# Side-chain chemistry at a nanobody interface with a DUF2508 family protein

The site on this DUF2508 family protein posed a mixed chemical problem. Its largely helical surface placed acidic side chains among aromatic and aliphatic ones, so a binder had to cover nonpolar groups without stranding the carboxylates beside them. The binder was a 123-residue nanobody (VHH). All structures and binding effects described here were computed, and none was measured.

Target sequence, possibly a single domain of the protein: MKILLEKLEKLERAEELANRAEADYISEPENEEFEKIFDRAYQNEFAAYDDLAKYIVQITSGEIDEKAARKLIHTKRNELKSLLQA

Starting nanobody: QVKLEESGGGSVQAGGSLRLSCAASGHISNIYSMGWFRQVPGKEREGVARIRKAFGRPWYADSVRDRFTISQDNAKNTVYLQMNSLKLEDTAIYYCTLIAGKIPLPRPRYLVWGQGTQVTVSS

In silico complex, binder last:
């Protein structure tokens, strides 16, 4: 549970940074620094998402496969957080 | 190749609501995200809301949080912006944006802007 919460928080921080970098990139797409920041933020967000999904597969002993884990993170985020409160 | 068509703009009194729509058409593949920017004439465009197709939750600018809701209809490649409790400062041209690129590619290479739809909030 502690590790799951840490990975979820890491993903949420990465999502916020990617959103801000994406907005900067969209507003000024010719700015090479904004593009580099967005590329890095996108990679970090994807890595955090992938890491969390693989951890869910591990802790459920494969009862939830990677595809189902990704769907859970995407569609049931609040339910996942509720489990961490208990 | 991809075209964005916004609709739903118009005039409304402060405290009112509007619902914007943005439909994507053309060769629609590998959409990373869709969302909304707005621009007051003479000012820079600013992000309003965005939603990712594959993962993540909706994002909102602080100025619209809890008043605006972005949603999507995946079957139609359409996103919606429900704007409630509208204020005078929400008056702007609202642009739909779309970023396409293959996941997990490190770079988006395809950014599309809609033509914009006017939202006017009056007292």
């Amino acid at each position: 549970m502690k590790i799951l919460l840490e990975k979820l928080e890491k993903l949420e921080r990465a999502e916020e940074l990617a959103n801000r970098a994406e907005a900067d990139y969209i507003s000024e797409p010719e700015n090479e620094e904004f593009e580099k920041i967005f590329d890095r933020a996108y990679q970090n967000e994807f890595a955090a998402y992938d890491d969390l999904a693989k951890y869910i597969v591990q802790i459920t002993s494969g009862e939830i496969d990677e595809k189902a884990a990704r769907k859970l993170i995407h569609t049931k985020r609040n339910e996942l957080k509720s489990l961490l409160q208990a | 190749q991809v075209k964005l068509e916004e609709s739903g703009g118009g005039s409304v009194q402060a405290g009112g609501s509007l619902r914007l729509s943005c439909a994507a058409s053309g060769h629609i593949s590998n959409i990373y995200s869709m969302g909304w920017f707005r621009q007051v004439p003479g000012k820079e465009r600013e992000g309003v809301a965005r939603i990712r197709k594959a993962f993540g939750r909706p994002w909102y600018a602080d100025s619209v949080r809890d008043r605006f809701t972005i949603s999507q209809d995946n079957a139609k490649n359409t996103v919606y912006l429900q704007m409630n409790s509208l204020k005078l400062e929400d008056t702007a041209i609202y642009y739909c944006t779309l970023i396409a690129g293959k996941i997990p590619l490190p770079r988006p290479r395809y950014l599309v802007w809609g033509q914009g739809t006017q939202v006017t909030v009056s007292s």

Numbering ran sequentially along each chain rather than by an antibody convention. Every substitution was made in the binder, and each trial was compared with the baseline, the best design up to that point.

## The CDR2 and CDR3 loops

Trial 1 combined R50K+R52D+G56N+L111F. Binder Arg50 had formed a salt bridge with target Glu22, while Arg52 paired with Glu22 and Glu45 and hydrogen-bonded to Asn19. Gly56 grazed target Glu15, His74 and Arg77, and Leu111 lay against Ile26 and Pro29. Predicted affinity decreased, and the starting design was retained. No reliable binding pose emerged. An aspartate facing glutamates was a plausible cause, but the substitutions could not be judged separately.

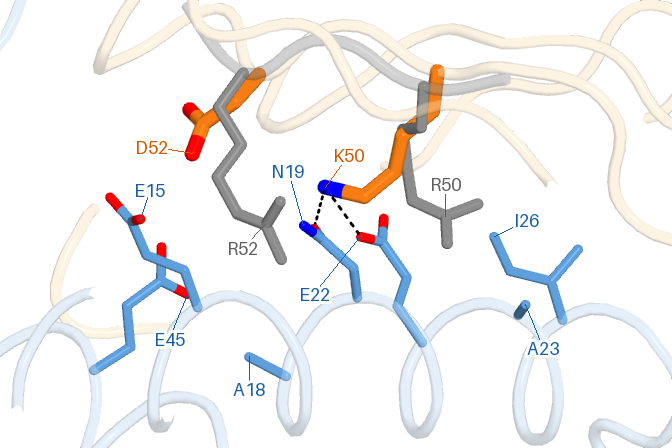
R50K and R52D near target Asn19, Glu22 and Glu45, with old side chains in gray, new ones in orange and target residues in blue. Here and below, any dashes link polar atoms that lie close in one sampled model; the description keeps to bonds found in a majority of the models.

Trial 2 introduced P108L at a CDR3 position that had no persistent contact with the target. Predicted affinity was higher, and the variant became the baseline. Leu108 made no lasting contact either. Elsewhere, binder Tyr32 reached target Phe38, Arg57 paired with Glu15, and Phe55 gained a backbone hydrogen bond to His74 while leaving Phe46. Removing proline may have let the loop settle differently, although the contacts offered no direct explanation.

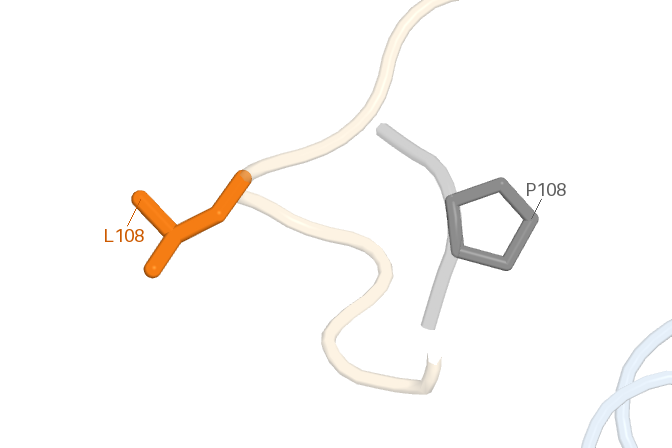
P108L, with the old binder superimposed on the new pose and no target residue near enough to draw.

In trial 3, the substitutions were S33T+R52F+K53I+L111I. Binder Ser33 had hydrogen-bonded to target Glu22, Arg52 had engaged Asn19, Glu22 and Glu45, Lys53 had brushed His74, and Leu111 had covered Ile26 and Pro29. Predicted affinity increased, and all four were carried forward. Thr33 kept the hydrogen bond and also packed against Glu22. Phe52 rested on target Ala18 and Tyr42, Ile111 additionally reached Tyr25, and Ile53 had no stable partner. Broader nonpolar packing may have outweighed the lost salt bridges, though no single substitution could be credited.

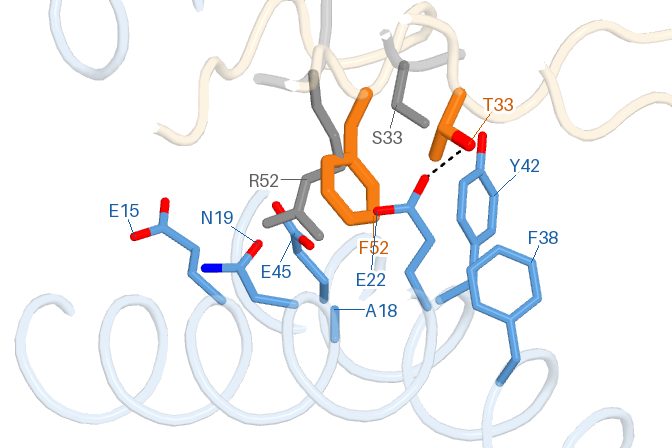
R52F and S33T near target Ala18, Glu22, Phe38 and Tyr42.

## The nonpolar surface from target Tyr25 to Tyr49

Trial 4, I111A, shortened the binder side chain that covered target Tyr25, Ile26 and Pro29. The result was lower predicted affinity, so Ile111 stayed. Alanine still touched Ile26 and Pro29 but no longer reached Tyr25. Binder Thr97 gained contact with Ile26, apparently too little to make up for the missing bulk.

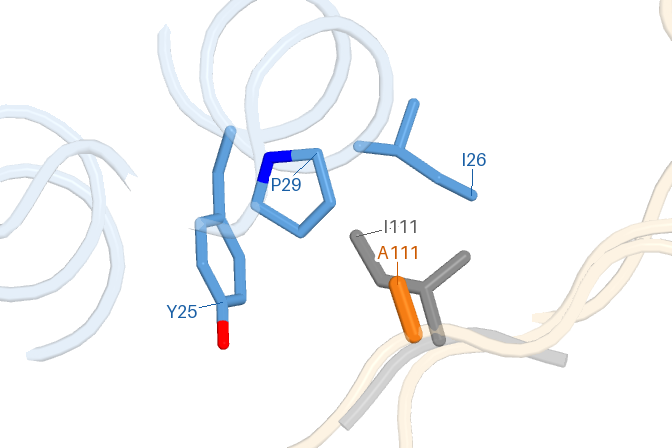
I111A beside target Tyr25, Ile26 and Pro29.

F55R, in trial 5, replaced a CDR2 ring that lay against target Tyr42, Glu45 and Phe46. Predicted affinity decreased sharply, and the baseline stood. Arg55 formed a salt bridge with Glu45, packed against Glu45, Phe46 and Tyr49, and made a backbone hydrogen bond to His74, but it lost Tyr42. The ion pair probably did not repay that loss and the cost of partly burying a charge among aromatic rings.

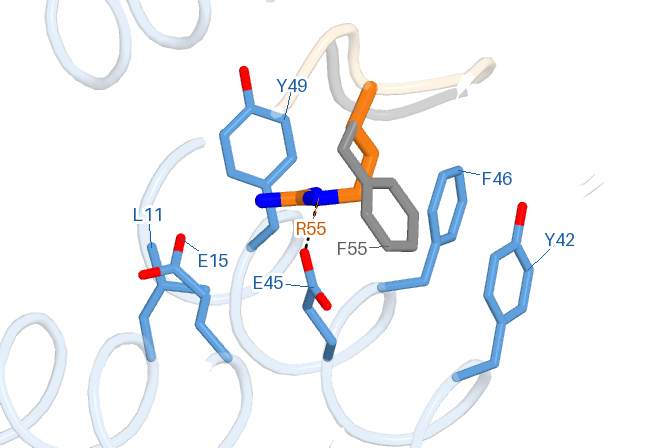
F55R among target Tyr42, Glu45, Phe46 and Tyr49.

Trial 6 tested I99A in CDR3, where isoleucine sat among target Glu22, Tyr25, Ile26 and Phe38. Predicted affinity was much lower, and the substitution was dropped. The variant could not be docked with confidence, suggesting that a methyl group was too small to fill this largely hydrophobic space.

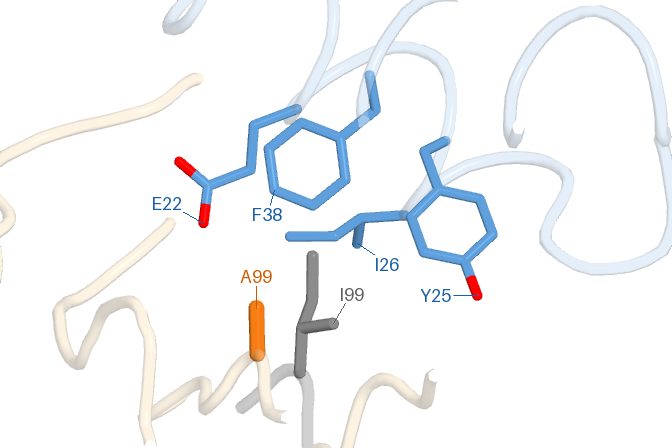
I99A with target Glu22, Tyr25, Ile26 and Phe38.

Trial 7 applied F52I+P58Q+I99H+R109Y. Binder Phe52 had touched target Ala18 and Tyr42, Pro58 had no regular partner, and Ile99 occupied the space just described. Arg109 had paired with target Glu35 and Asp39 while lying along Tyr25, Phe38 and Asp39. A large decrease in predicted affinity left the baseline in place. With no dependable pose, the cause remained unresolved: the missing ring at 52, a polar group at 99 and the lost charge at 109 could each have contributed.

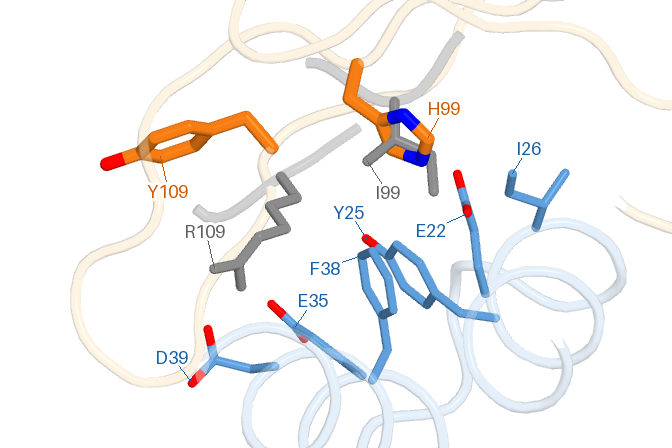
R109Y and I99H near target Tyr25, Ile26, Glu35, Phe38 and Asp39.

In trial 8, Y32N exchanged a CDR1 ring that rested on target Tyr42 for a small amide. Predicted affinity was far lower, and Tyr32 was kept. No convincing pose was found. Polar asparagine was probably a poor cover for this aromatic surface.

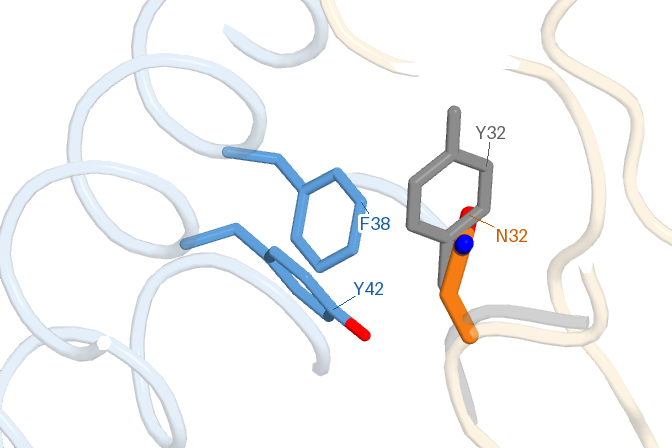
Y32N next to target Phe38 and Tyr42.

Trial 9 made the single substitution F52T, removing the ring that met target Ala18 and Tyr42. Predicted affinity decreased greatly, so the baseline did not change. Thr52 made no consistent contact, and the pose shifted. Binder Phe55 came away from target Tyr42 and Phe46, while Arg57 lost its hydrogen bond to Asn19 and approached the like-charged Arg77. Phe52 therefore seemed to help seat the surrounding loop.

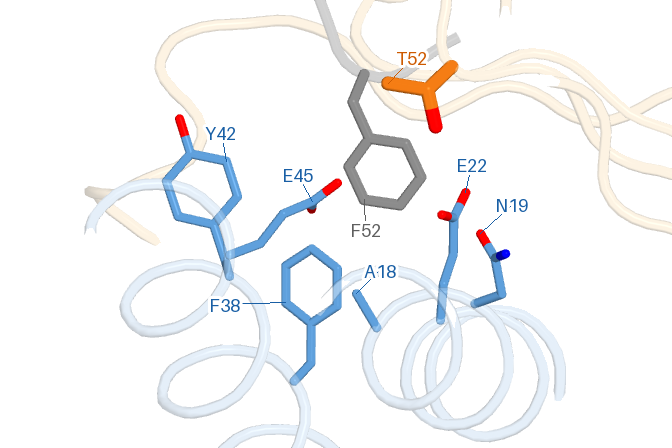
F52T near target Ala18, Asn19, Glu22 and Tyr42.

With F55M, trial 10 returned to the binder ring lying on target Tyr42, Glu45 and Phe46. Predicted affinity was much higher, and this variant became the baseline. Met55 kept those partners, added Tyr49, and formed backbone hydrogen bonds to Tyr49 and His74. In CDR1, Tyr32 gained a backbone hydrogen bond to target Tyr42, and Thr33 reached Phe38 and Tyr42. A flexible, uncharged chain probably fitted among the rings better than either rigid phenylalanine or charged arginine.

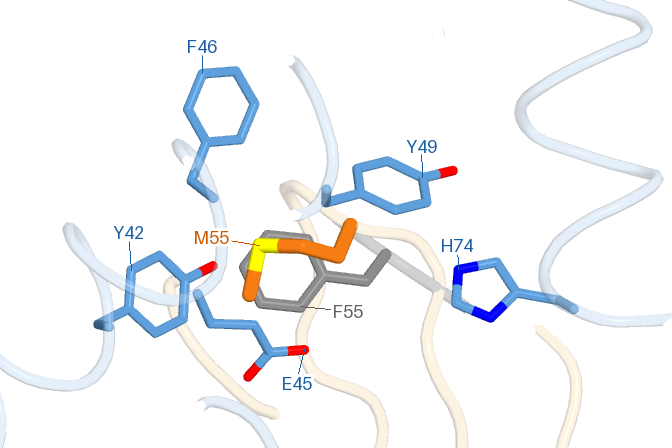
F55M with target Tyr42, Glu45, Phe46, Tyr49 and His74.

## CDR2 and CDR1 around target Glu15, Tyr42 and His74

Trial 11 examined R57T. Binder Arg57 had formed salt bridges with target Glu15 and Glu45, hydrogen-bonded to Asn19 and packed against His74. Predicted affinity decreased steeply, and arginine was retained. The variant had no trustworthy pose, presumably because short, neutral threonine could not span the acidic groups.

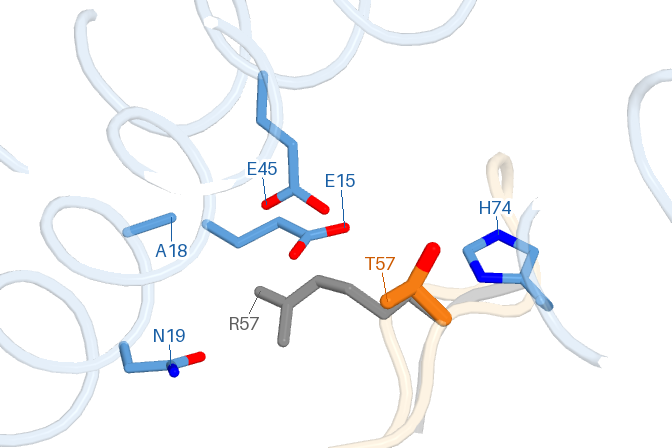
R57T near target Glu15, Asn19, Glu45 and His74, with the variant superimposed on the earlier design's pose.

In trial 12, A54Y enlarged a binder residue that nestled against target Tyr42 and Phe46 and made a backbone hydrogen bond to Tyr42. Predicted affinity was lower, and Ala54 remained. The new ring lay on Phe46 and Tyr49 but did not engage Tyr42. Binder Gly56 took over the backbone hydrogen bond to His74 from Met55, and Arg57 lost packing against Glu45 and His74. The extra bulk appeared to disturb a closely fitted loop.

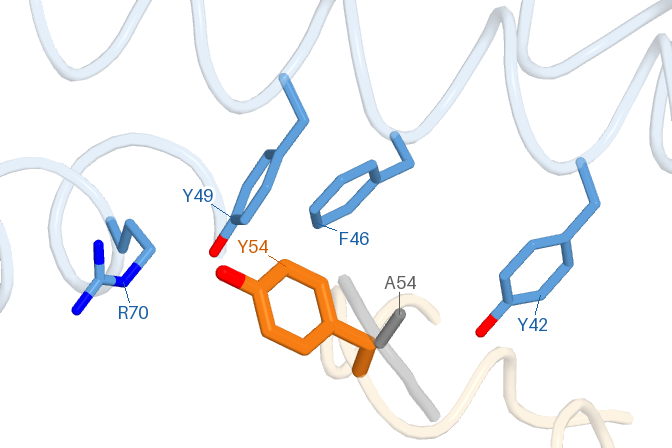
A54Y near target Tyr42, Phe46, Tyr49 and Arg70.

Trial 13 combined R50K+A54S+R57K+I111V. Binder Arg50 had paired with target Glu22, Ala54 had met Tyr42 and Phe46, Arg57 had linked Glu15, Asn19, Glu45 and His74, and Ile111 had covered Tyr25, Ile26 and Pro29. Although each exchange was conservative, predicted affinity was far lower, and the set was discarded. Both lysines preserved the salt bridges and Val111 kept its partners, but Lys57 lacked the Asn19 hydrogen bond and Ser54 had no sustained contact. The pose moved, weakening the contact of CDR1 with target Phe38 and Tyr42. Keeping the charges was apparently insufficient, though the loss could not be assigned to one substitution.

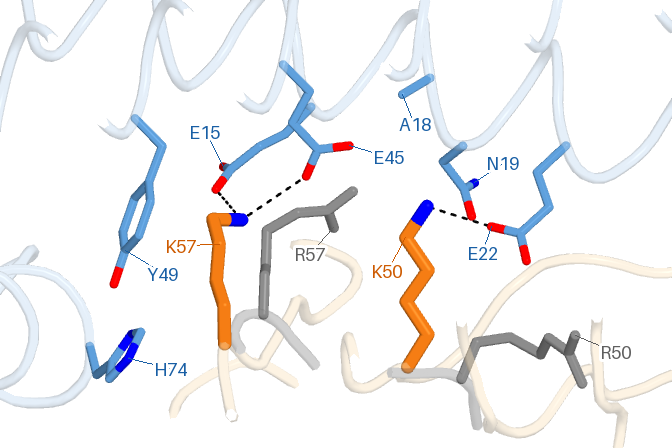
R57K and R50K near target Glu15, Asn19, Glu22 and Glu45.

Trial 14 introduced Y32P, where binder tyrosine packed against target Phe38 and Tyr42 and made a backbone hydrogen bond to Tyr42. Predicted affinity was essentially unchanged, and the baseline kept Tyr32. Proline reproduced these contacts, while binder Arg109 traded its salt bridge with target Glu35 for packing and a backbone hydrogen bond. Taken with Y32N, this suggested that the position needed nonpolar surface but not necessarily an aromatic ring.

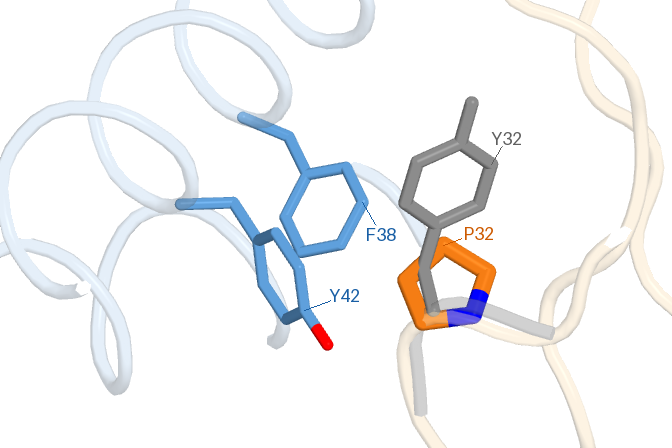
Y32P against target Phe38 and Tyr42.

Trial 15, R57Y, put a ring in place of the arginine that joined target Glu15, Asn19 and Glu45. Predicted affinity decreased substantially, and the variant was set aside. No credible pose was obtained. Tyrosine offered size and a hydrogen-bond donor, but probably could not compensate for the missing charge.

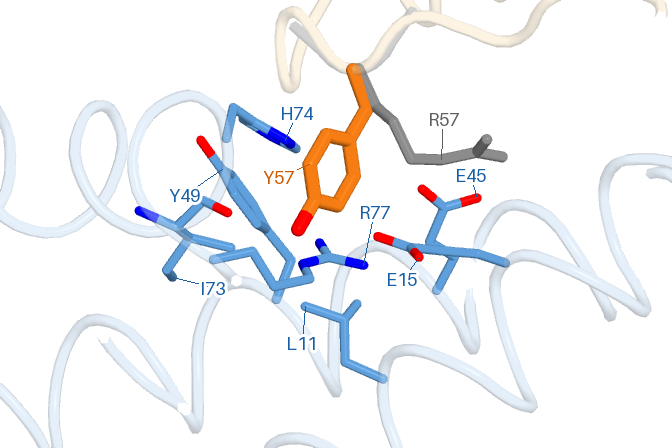
R57Y near target Glu15, Glu45, Tyr49 and His74, with the variant overlaid on the earlier design's pose.

Trial 16 tested R57K alone, changing the cation that faced target Glu15, Asn19 and Glu45. Predicted affinity was much lower, and Arg57 stayed. The pose was again uncertain. Since threonine, tyrosine and lysine all fared poorly, the site seemed to require the broad guanidinium group, which can donate hydrogen bonds to several partners at once. This substitution might also have accounted for the result of trial 13.

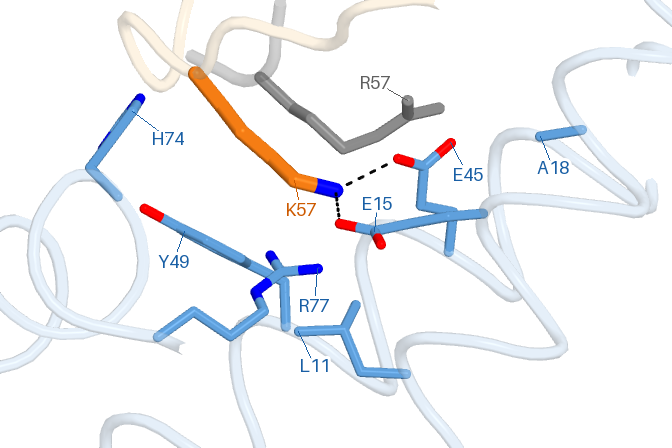
R57K near target Glu15, Glu45, Tyr49 and His74.

In trial 17, G56A added a methyl group to a binder residue that only skimmed target His74. Predicted affinity stayed about the same, and Gly56 was retained. Alanine likewise made only marginal contact with His74, and binder Arg109 gained packing against target Glu35. The methyl group seemed to be tolerated without contributing.

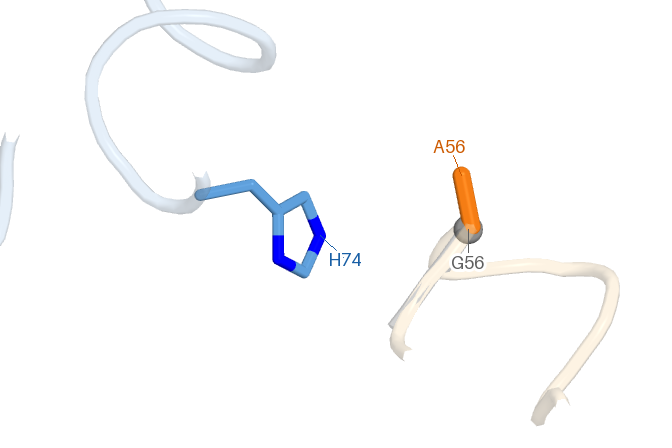
G56A beside target His74.

## The interface as a whole

The best design was that of trial 10, carrying S33T+R52F+K53I+F55M+P108L+L111I. Its interface was modelled with confidence, and its predicted affinity was far higher than that of the starting nanobody.

Final sequence: QVKLEESGGGSVQAGGSLRLSCAASGHISNIYTMGWFRQVPGKEREGVARIFIAMGRPWYADSVRDRFTISQDNAKNTVYLQMNSLKLEDTAIYYCTLIAGKIPLPRLRYIVWGQGTQVTVSS

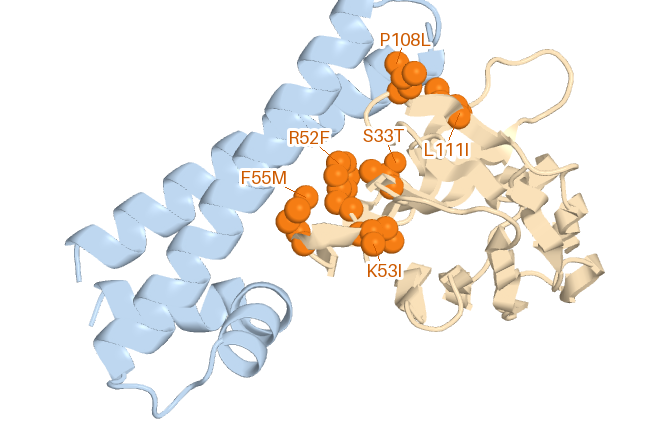
The whole final complex, with the target in pale blue, the binder in pale orange and side chains that differ from the start as orange spheres.

The predictions favored nonpolar cover for two target patches. Around target Tyr25, Ile26 and Pro29, this came from bulky aliphatic residues at binder 99 and 111, supported by framework Phe37 and Trp113. Around target Tyr42, Phe46 and Tyr49, the preferred binder residues were phenylalanine at 52, a small alanine at 54, flexible methionine at 55, and tyrosine or proline at 32.

For the acidic groups, the predictions specifically favored arginine at binder 57, between target Glu15 and Glu45. Binder Thr33 and Arg50 met target Glu22, and Arg109 met Glu35 and Asp39, although none of these was tested alone. The substitutions predicted to be best avoided were truncation at 99 or 111, small polar residues at 32 or 52, a large ring at 54, arginine at 55, and replacement of Arg57, even by lysine.